Tuning a Helical Minibinder Against an SCP2 Domain-Containing Protein

The starting design was a 78-residue minibinder that laid its first two helices against an SCP2 domain-containing protein from Eubacteriales. All structures were models, and the effect of each change on binding was calculated rather than measured.

Target sequence: MTYQEIFEKAKNIFMKSDVSGIQEKLAFQFDIVGEGEGIFYAEVKDGVLSVEPYEYYDRDAVFTCTAEVLFKIAEGKLDPVMAFTLGKLKVDGSIEKALKIKDMIRNAEE

Starting design: SNWAGKSGRERAEVKHMMQLLTLLTLLIRDGDAESASRVFDYLERVFPEHPEFLRNPDFRAAKREVKALKAIHDAENN

This is the structural model for those sequences.
């Protein structure tokens, strides 16, 4: 997959999430490595989720993984805690804030 | 063992292990017995042989707390 295909798929999955219950600002950068490498950010601000193909300098955490790992996490097929534990997902920044990724992707498709 | 002179791979492994201790503490605080147990088992089993980390006070506290959380979880499910 190209970066643009990866970004569009990730955005489509994330935008299905109901984040209205998240009362704080959260900002995560995603650094995709390997095939289709590139970066994008996801932000929840005032209960609104935004996903854009840009850097986010004032982020709470940076997640680094392959596109495959990202999609498995976003689709609920891989627990992000275990992905991080096994080294498939790297985290730089606030571990406490990063753990809230579960709330950003906990969704709807079940 | 002193951190000076350790390889870049060994330093990265130690960093990851310390992040997992932080994560484990948060999972225990949140009462997630299953996730806390899985993270603890991983730390105990697959990290490099660094005996100084097995004697780490935070790791030893987490071991006791995971055991207590498992006991509460098991009692609630019986």
């Amino acid at each position: 997959m190209t970066y643009q295909e990866i970004f569009e798929k990730a955005k489509n999955i994330f935008m299905k999430s109901d984040v209205s219950g998240i009362q704080e600002k959260l900002a995560f950068q995603f650094d995709i490595v390997g095939e289709g490498e590139g970066i994008f950010y996801a932000e929840v601000k005032d209960g609104v989720l935004s996903v854009e193909p840009y850097e986010y300098y004032d982020r709470d955490a940076v997640f680094t993984c392959t596109a495959e790992v990202l999609f498995k996490i976003a689709e609920g097929k891989l627990d992000p805690v275990m992905a991080f534990t096994l080294g498939k997902l790297k985290v730089d920044g606030s571990i406490e804030k990063a753990l809230k990724i579960k709330d950003m992707i906990r969704n709807a498709e079940e | 063992s002193n951190w000076a002179g350790k390889s870049g791979r060994e330093r990265a492994e130690v960093k990851h292990m310390m992040q997992l201790l932080t994560l484990l503490t948060l999972l225990i605080r949140d009462g997630d017995a299953e996730s806390a147990s899985r993270v603890f088992d991983y730390l105990e089993r697959v990290f490099p042989e660094h005996p100084e980390f097995l004697r780490n006070p935070d790791f030893r506290a987490a071991k006791r707390e995971v055991k207590a959380l498992k006991a509460i979880h098991d009692a609630e499910n019986n």

Residues numbered 79 and above in this account belong to the target, and the rest to the binder. Along the binder's first helix, Leu20, Thr22, Leu23, Leu26 and Leu27 covered a largely nonpolar target surface formed by Val81, Phe84, Thr85, Ile95 and Leu99. His16 lay against Phe84 and hydrogen-bonded to the backbone of Phe84 and Thr85. Gln19 touched Phe84 and Ile95 and hydrogen-bonded to the backbone of Val91, while Arg29 formed a salt bridge with Glu96. From the second helix, Arg38 rested against Met82, and Tyr42 against Thr85 and Leu86. Each candidate was built from, and compared with, the best design so far, called the baseline.

The first candidate changed leucine 27 to lysine, aspartate 32 to serine, serine 35 to threonine and tyrosine 42 to asparagine. Predicted affinity fell sharply. Lys27 gave up the leucine's contacts with Val81 and Leu99 and brought a positive charge near the target's Lys102, just as the acidic Asp32 was removed. The smaller Asn42 kept Thr85 but lost Leu86. Charge repulsion and reduced nonpolar contact probably both contributed.

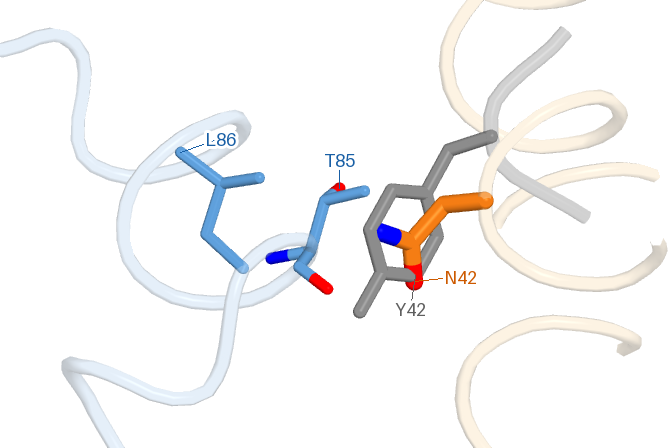
Tyrosine 42 to asparagine beside Thr85 and Leu86, with the old side chain in gray, the new one in orange and target residues in blue. Throughout, dashed lines are the polar contacts of just the one model drawn; the text goes by what most predictions agree on, which may be fewer bonds.

The second candidate changed glutamine 19 to leucine, leucine 20 to isoleucine, arginine 38 to glutamine and tyrosine 42 to methionine. Its predicted affinity was much lower. Leu19 could not make the hydrogen bond to Val91 and also lost Ile95, while Ile20 no longer reached Phe84. Gln38 kept Met82, and Met42 added it to the tyrosine's partners, so the first helix seemed the likelier source of the loss.

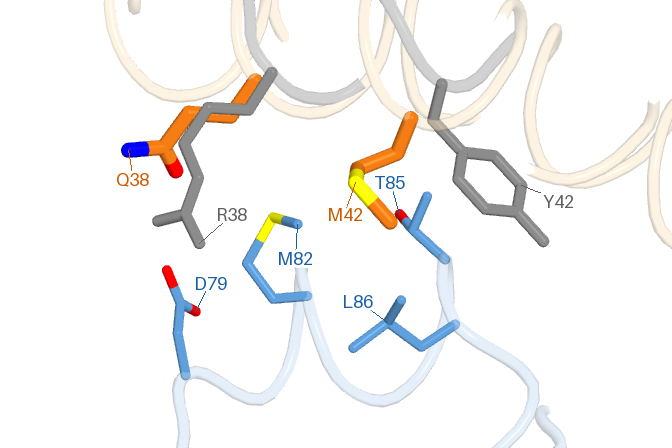
Tyrosine 42 to methionine and arginine 38 to glutamine, with the target's Asp79, Met82, Thr85 and Leu86.

Changing histidine 16 to phenylalanine and proline 48 to glutamate gave a candidate that underperformed in silico. Phe16 still lay against the target's Phe84, but a ring without nitrogen atoms could not keep the backbone hydrogen bonds. Position 48 stayed clear of the target, which suggested that the histidine supplied something aromatic contact alone could not.

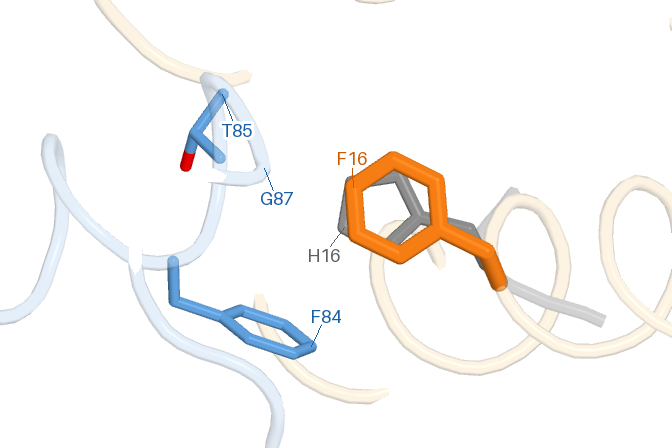
Histidine 16 to phenylalanine, with the target's Phe84, Thr85 and Gly87.

The fourth candidate changed leucine 20 to arginine, leucine 26 to alanine, aspartate 30 to glycine and aspartate 32 to glutamate. Predicted affinity dropped steeply. Arg20 hydrogen-bonded to the backbone of Thr85, but His16 lost its own bond there. Ala26 was too short to cover Ile95 and Glu96, and the faint contacts at positions 30 and 32 disappeared. The new glycine may also have loosened the first helix.

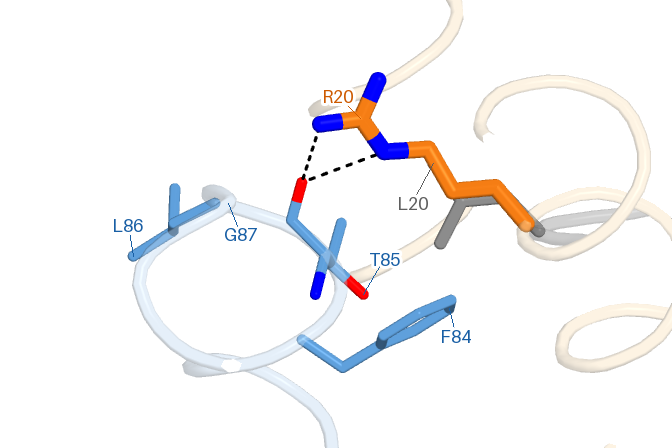
Leucine 20 to arginine, with the target's Phe84, Thr85, Leu86 and Gly87.

With histidine 16 changed to glutamate and arginine 38 to lysine, predicted affinity was lower. Lys38 preserved the contact with the target's Met82, whereas Glu16 disengaged. A carboxylate has no ring to set against Phe84 and cannot donate a hydrogen bond to a backbone carbonyl, making position 16 the more plausible cause.

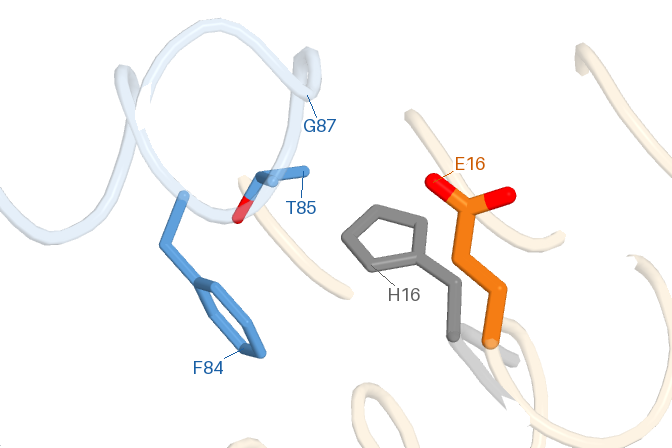
Histidine 16 to glutamate, with the target's Phe84, Thr85 and Gly87.

The sixth candidate changed leucine 26 to tyrosine, arginine 29 to tryptophan, valine 39 to leucine and tyrosine 42 to phenylalanine. It underperformed by a wide margin in silico. Trp29 abandoned the salt bridge to Glu96 and found no other partner, and Tyr26 lost Ile95. On the second helix, Leu39 settled against Thr85 and Phe42 kept the tyrosine's contacts. Added bulk appeared a poor substitute for the charge pair.

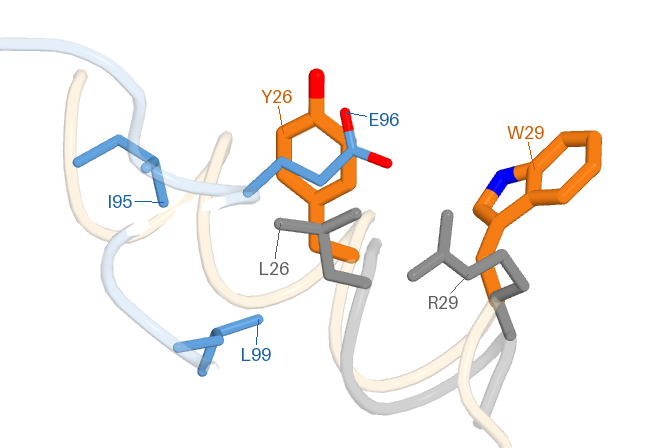
Leucine 26 to tyrosine and arginine 29 to tryptophan, with the target's Ile95, Glu96 and Leu99.

Changing aspartate 30 to asparagine and arginine 38 to methionine left predicted affinity about the same, and neither change was kept. Asn30 grazed Leu99, as the aspartate had. Met38 spread from Met82 onto Val81 and Thr85, while the binder's Leu27 lost Val81. The long nonpolar side chain may simply have redistributed contact over this patch.

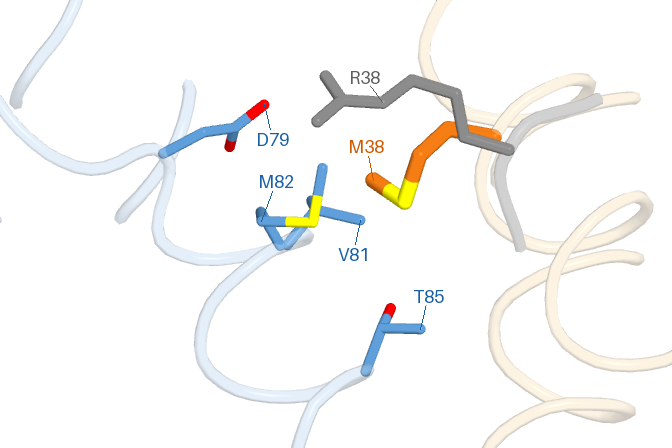
Arginine 38 to methionine, with the target's Asp79, Val81, Met82 and Thr85.

The eighth candidate changed threonine 22 to tryptophan, leucine 23 to serine, leucine 26 to arginine and arginine 38 to phenylalanine. Predicted affinity was far lower. The binder could not be placed reliably on the target, so its new contacts were unknown. Leu23 and Leu26 had covered Phe84, Leu99 and Ile95, and replacing both with polar residues plausibly undermined the center of the interface.

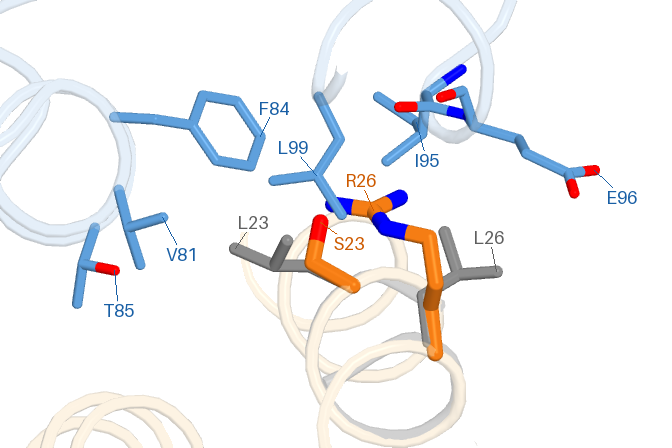
Leucine 23 to serine and leucine 26 to arginine, overlaid on the baseline's pose near the target's Phe84, Ile95, Glu96 and Leu99.

Predicted affinity fell when glutamine 19 was changed to lysine and leucine 27 to alanine. Lys19 kept the hydrogen bond to Val91 and gained a salt bridge with Asp92, but lost Ile95. Ala27 withdrew from Val81 and Leu99, while the binder's Ser35 met Val81 and hydrogen-bonded to Lys102. The new polar links, which compete with water, perhaps did not repay the nonpolar contact surrendered.

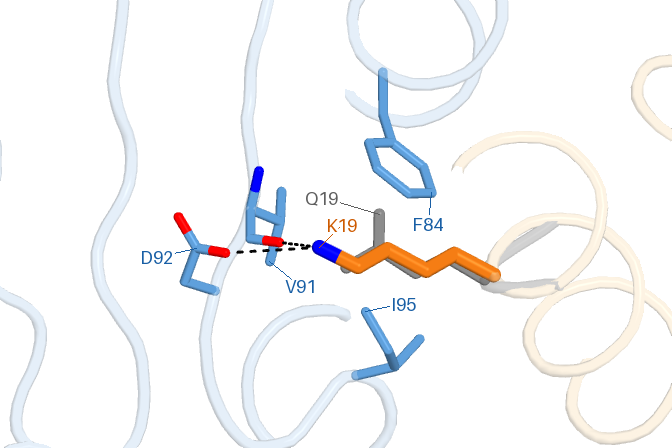
Glutamine 19 to lysine, with the target's Phe84, Val91, Asp92 and Ile95.

The tenth candidate changed histidine 16 to asparagine, leucine 20 to glutamine, leucine 26 to phenylalanine and serine 35 to valine. A large fall in predicted affinity followed. Asn16 only brushed Phe84 and made neither backbone hydrogen bond. Phe26 traded Ile95 for Leu99, so that, like tyrosine before it, the ring missed the isoleucine. Gln20 gained a hydrogen bond to Thr85 and Val35 reached Val81, apparently without making up the difference.

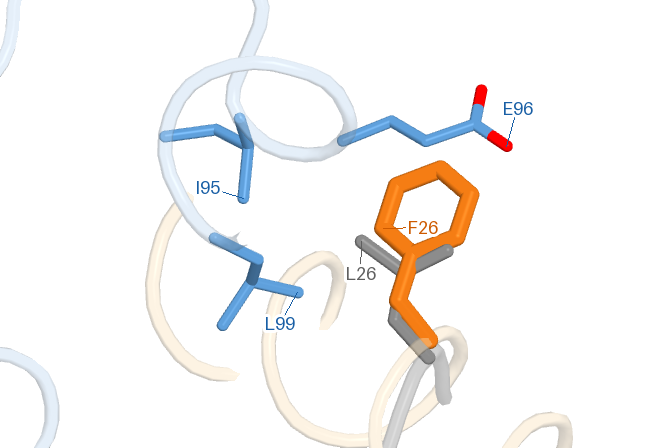
Leucine 26 to phenylalanine, with the target's Ile95, Glu96 and Leu99.

With leucine 26 changed to isoleucine and tyrosine 42 to histidine, predicted affinity held roughly steady, and the baseline stayed. Ile26 kept Ile95 and Glu96 and added Leu99, consistent with this site accepting a branched aliphatic residue. His42 lost Leu86 but hydrogen-bonded to the backbone of Thr85, and the binder's Leu27 slipped off Val81. Gains and losses may have canceled.

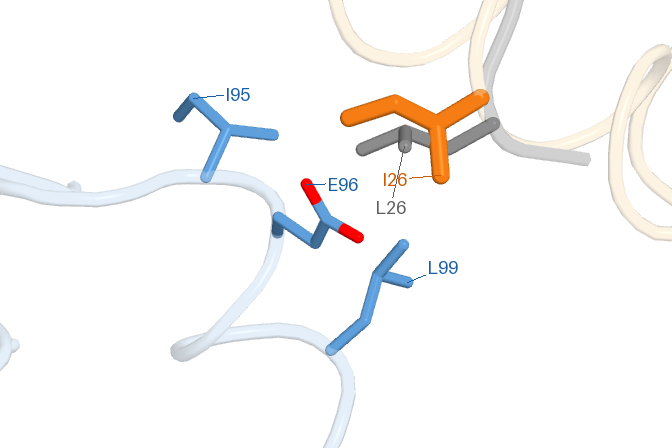
Leucine 26 to isoleucine, with the target's Ile95, Glu96 and Leu99.

The twelfth candidate changed glutamine 19 and tyrosine 42 both to leucine, and its predicted affinity was much lower. Leu19 forfeited the hydrogen bond to Val91 and only skimmed Phe84 and Ile95, while Leu42 lost Leu86. Both candidates carrying Leu19 had now fared badly, suggesting that the target's strand called for a long side chain with a polar tip.

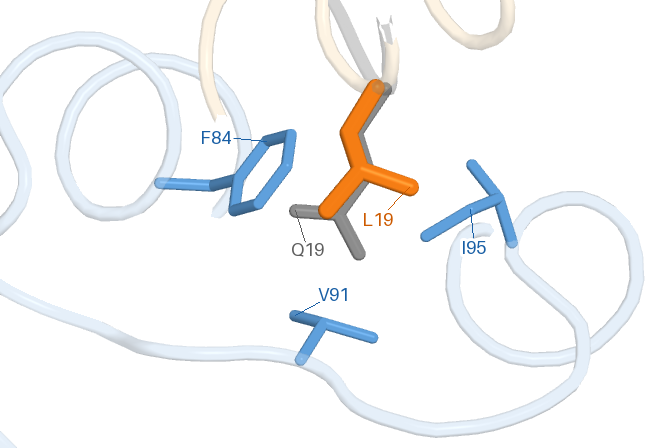
Glutamine 19 to leucine, with the target's Phe84, Val91 and Ile95.

Changing leucine 23 to alanine and tyrosine 42 to methionine lowered predicted affinity. Met42 retained Thr85 and Leu86, but Ala23 came only within grazing distance of Phe84, Ile95 and Leu99, and the binder's Leu27 lost Val81. A methyl group probably left unfilled the space that leucine had occupied between the target's two helices.

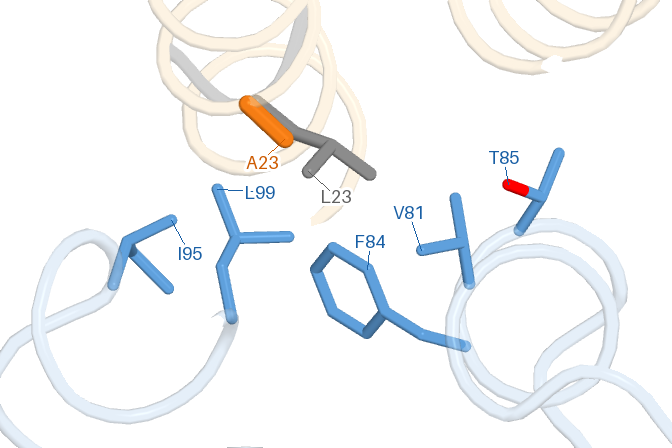
Leucine 23 to alanine, with the target's Val81, Phe84, Thr85, Ile95 and Leu99.

The fourteenth candidate changed histidine 16 to methionine, leucine 26 to arginine, leucine 27 to methionine and tyrosine 42 to histidine. It badly underperformed in silico. The model gave no dependable arrangement of the complex, leaving no contacts to compare. Removing the hydrogen-bonding ring at position 16 while putting a charge beside the target's Ile95 could have weakened both ends of the first helix's grip.

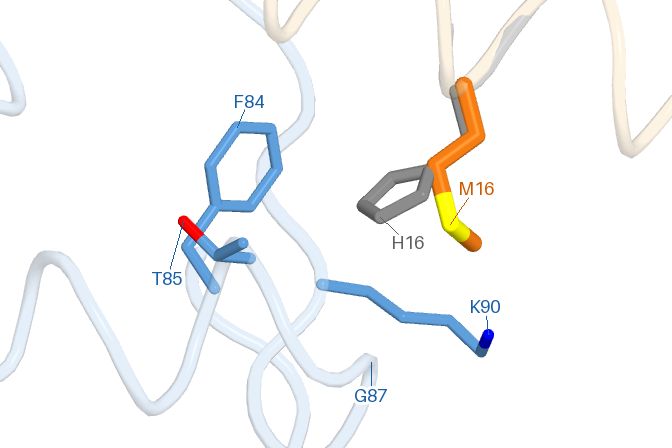
Histidine 16 to methionine, overlaid on the baseline's pose with the target's Phe84, Thr85, Gly87 and Lys90.

The fifteenth candidate changed tyrosine 42 to histidine and proline 48 to glutamate. Predicted affinity rose, and this became the baseline. His42 again stayed against Thr85 and exchanged the Leu86 contact for a hydrogen bond to the Thr85 backbone, while Leu27 lost Val81. Glu48 lay away from the target, although replacing a proline may have steadied the second helix. Each change had appeared before, with other partners and without a gain, so neither could be credited alone.

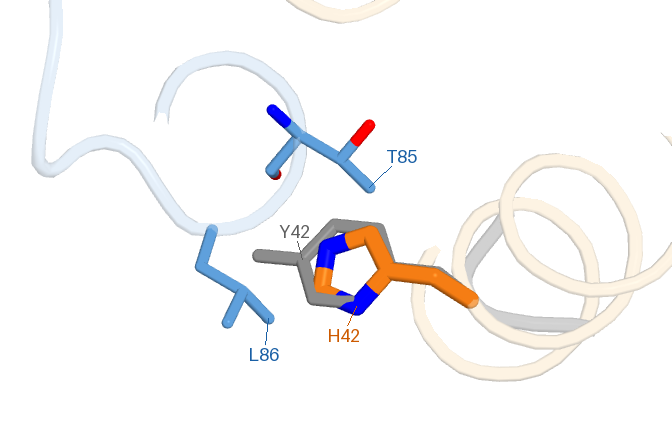
Tyrosine 42 to histidine, with the target's Thr85 and Leu86.

When alanine 12 was changed to glutamate and alanine 62 to phenylalanine, predicted affinity fell below that of the new baseline. Neither position, on the first and fourth helices respectively, engaged the target before or after. The contacts offered no explanation.

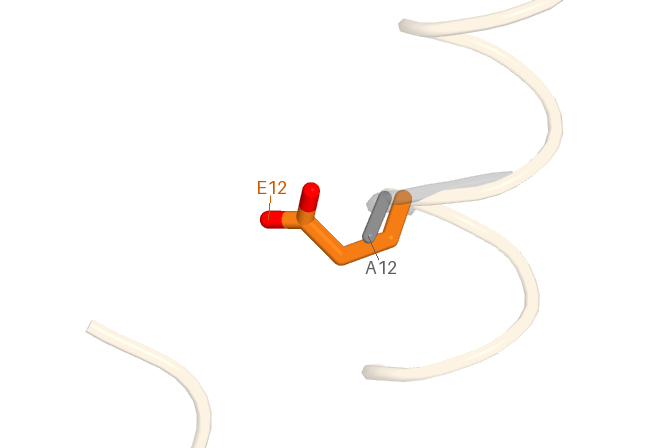
Alanine 12 to glutamate, with no target residue close enough to be drawn.

The seventeenth candidate changed alanine 12 to glutamate, serine 37 to arginine, alanine 62 to phenylalanine and glutamate 65 to glycine. It outperformed the baseline in silico, and all four changes were carried forward. Glu12 now lightly touched the target's oppositely charged Lys90, the other three stayed out of contact, and His42 lost its backbone hydrogen bond. These shifts hardly explained the gain. Comparison with the preceding candidate showed that adding Arg37 and Gly65 made the difference, perhaps through the binder's fold or overall charge.

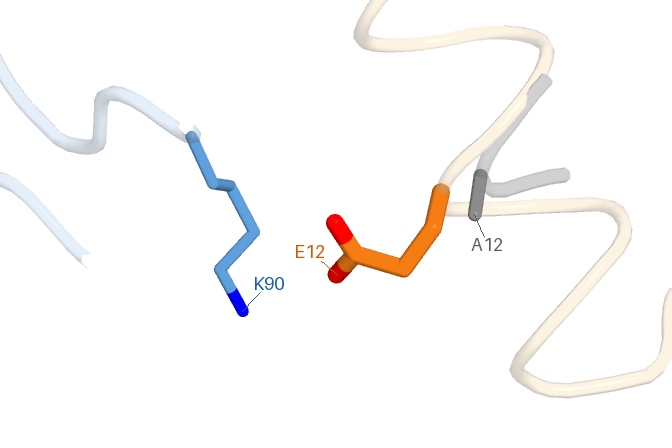
Alanine 12 to glutamate, with the target's Lys90.

Changing alanine 71 to lysine and asparagine 78 to glutamine left predicted affinity essentially unchanged, and neither was adopted. One lay on the fourth helix and the other at the chain's end, both away from the target.

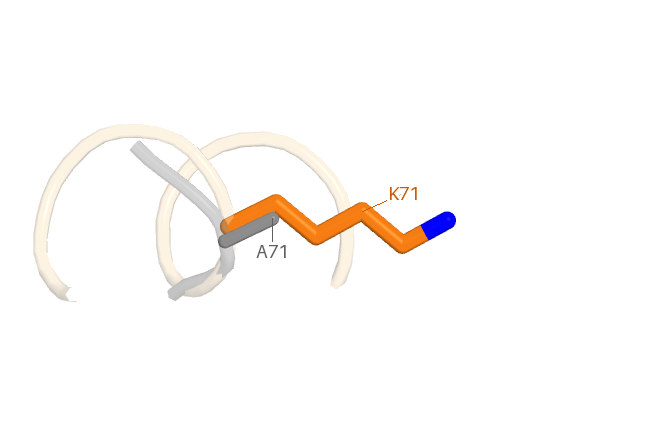
Alanine 71 to lysine, with no target residue close enough to be drawn.

The seventeenth candidate was the best overall, with a predicted affinity far higher than that of the starting design. It carried Glu12, Arg37, His42, Glu48, Phe62 and Gly65.

Final design: SNWAGKSGREREEVKHMMQLLTLLTLLIRDGDAESARRVFDHLERVFEEHPEFLRNPDFRAFKRGVKALKAIHDAENN

Its interface was modeled with confidence. The first helix kept most of its original contacts, although Leu27 no longer featured and His16 retained only its hold on Phe84. His42 lay against Met82, Thr85 and Leu86. Salt bridges joined the binder's Lys15, Arg29, Asp32 and Arg38 to the target's Asp92, Glu96, Lys102 and Asp79, respectively, though none of those residues had been changed.

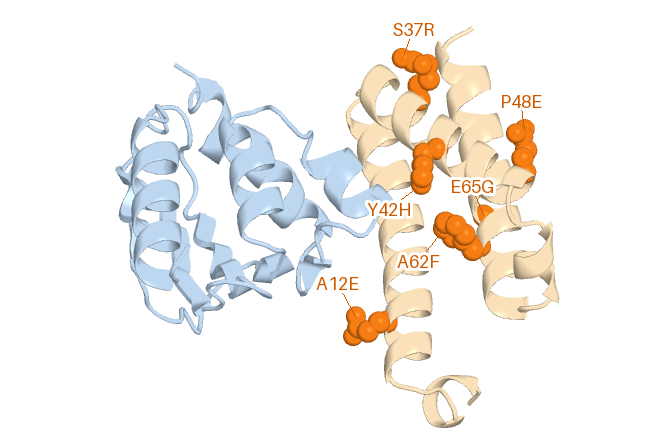
The whole final complex, with the target in pale blue, the binder in pale orange and side chains that differ from the start as orange spheres.

For this target, the predictions favored a helix presenting leucine-sized aliphatic side chains at positions 20, 23 and 26 to Phe84, Thr85, Ile95 and Leu99, with Thr22 alongside. They favored histidine at 16 and glutamine at 19, each combining side-chain contact with hydrogen bonding to the target's backbone, and complementary charges around the rim, including Arg29 opposite Glu96. On the second helix, position 38 accepted arginine or methionine, and histidine suited position 42 in combination with Glu48. Because changes always came in groups, these preferences remained inferences. The predictions weighed against replacing His16, putting leucine at 19, shrinking the leucines at 23, 26 or 27, placing an aromatic ring or arginine at 26, and bringing a positive charge near the target's Lys102.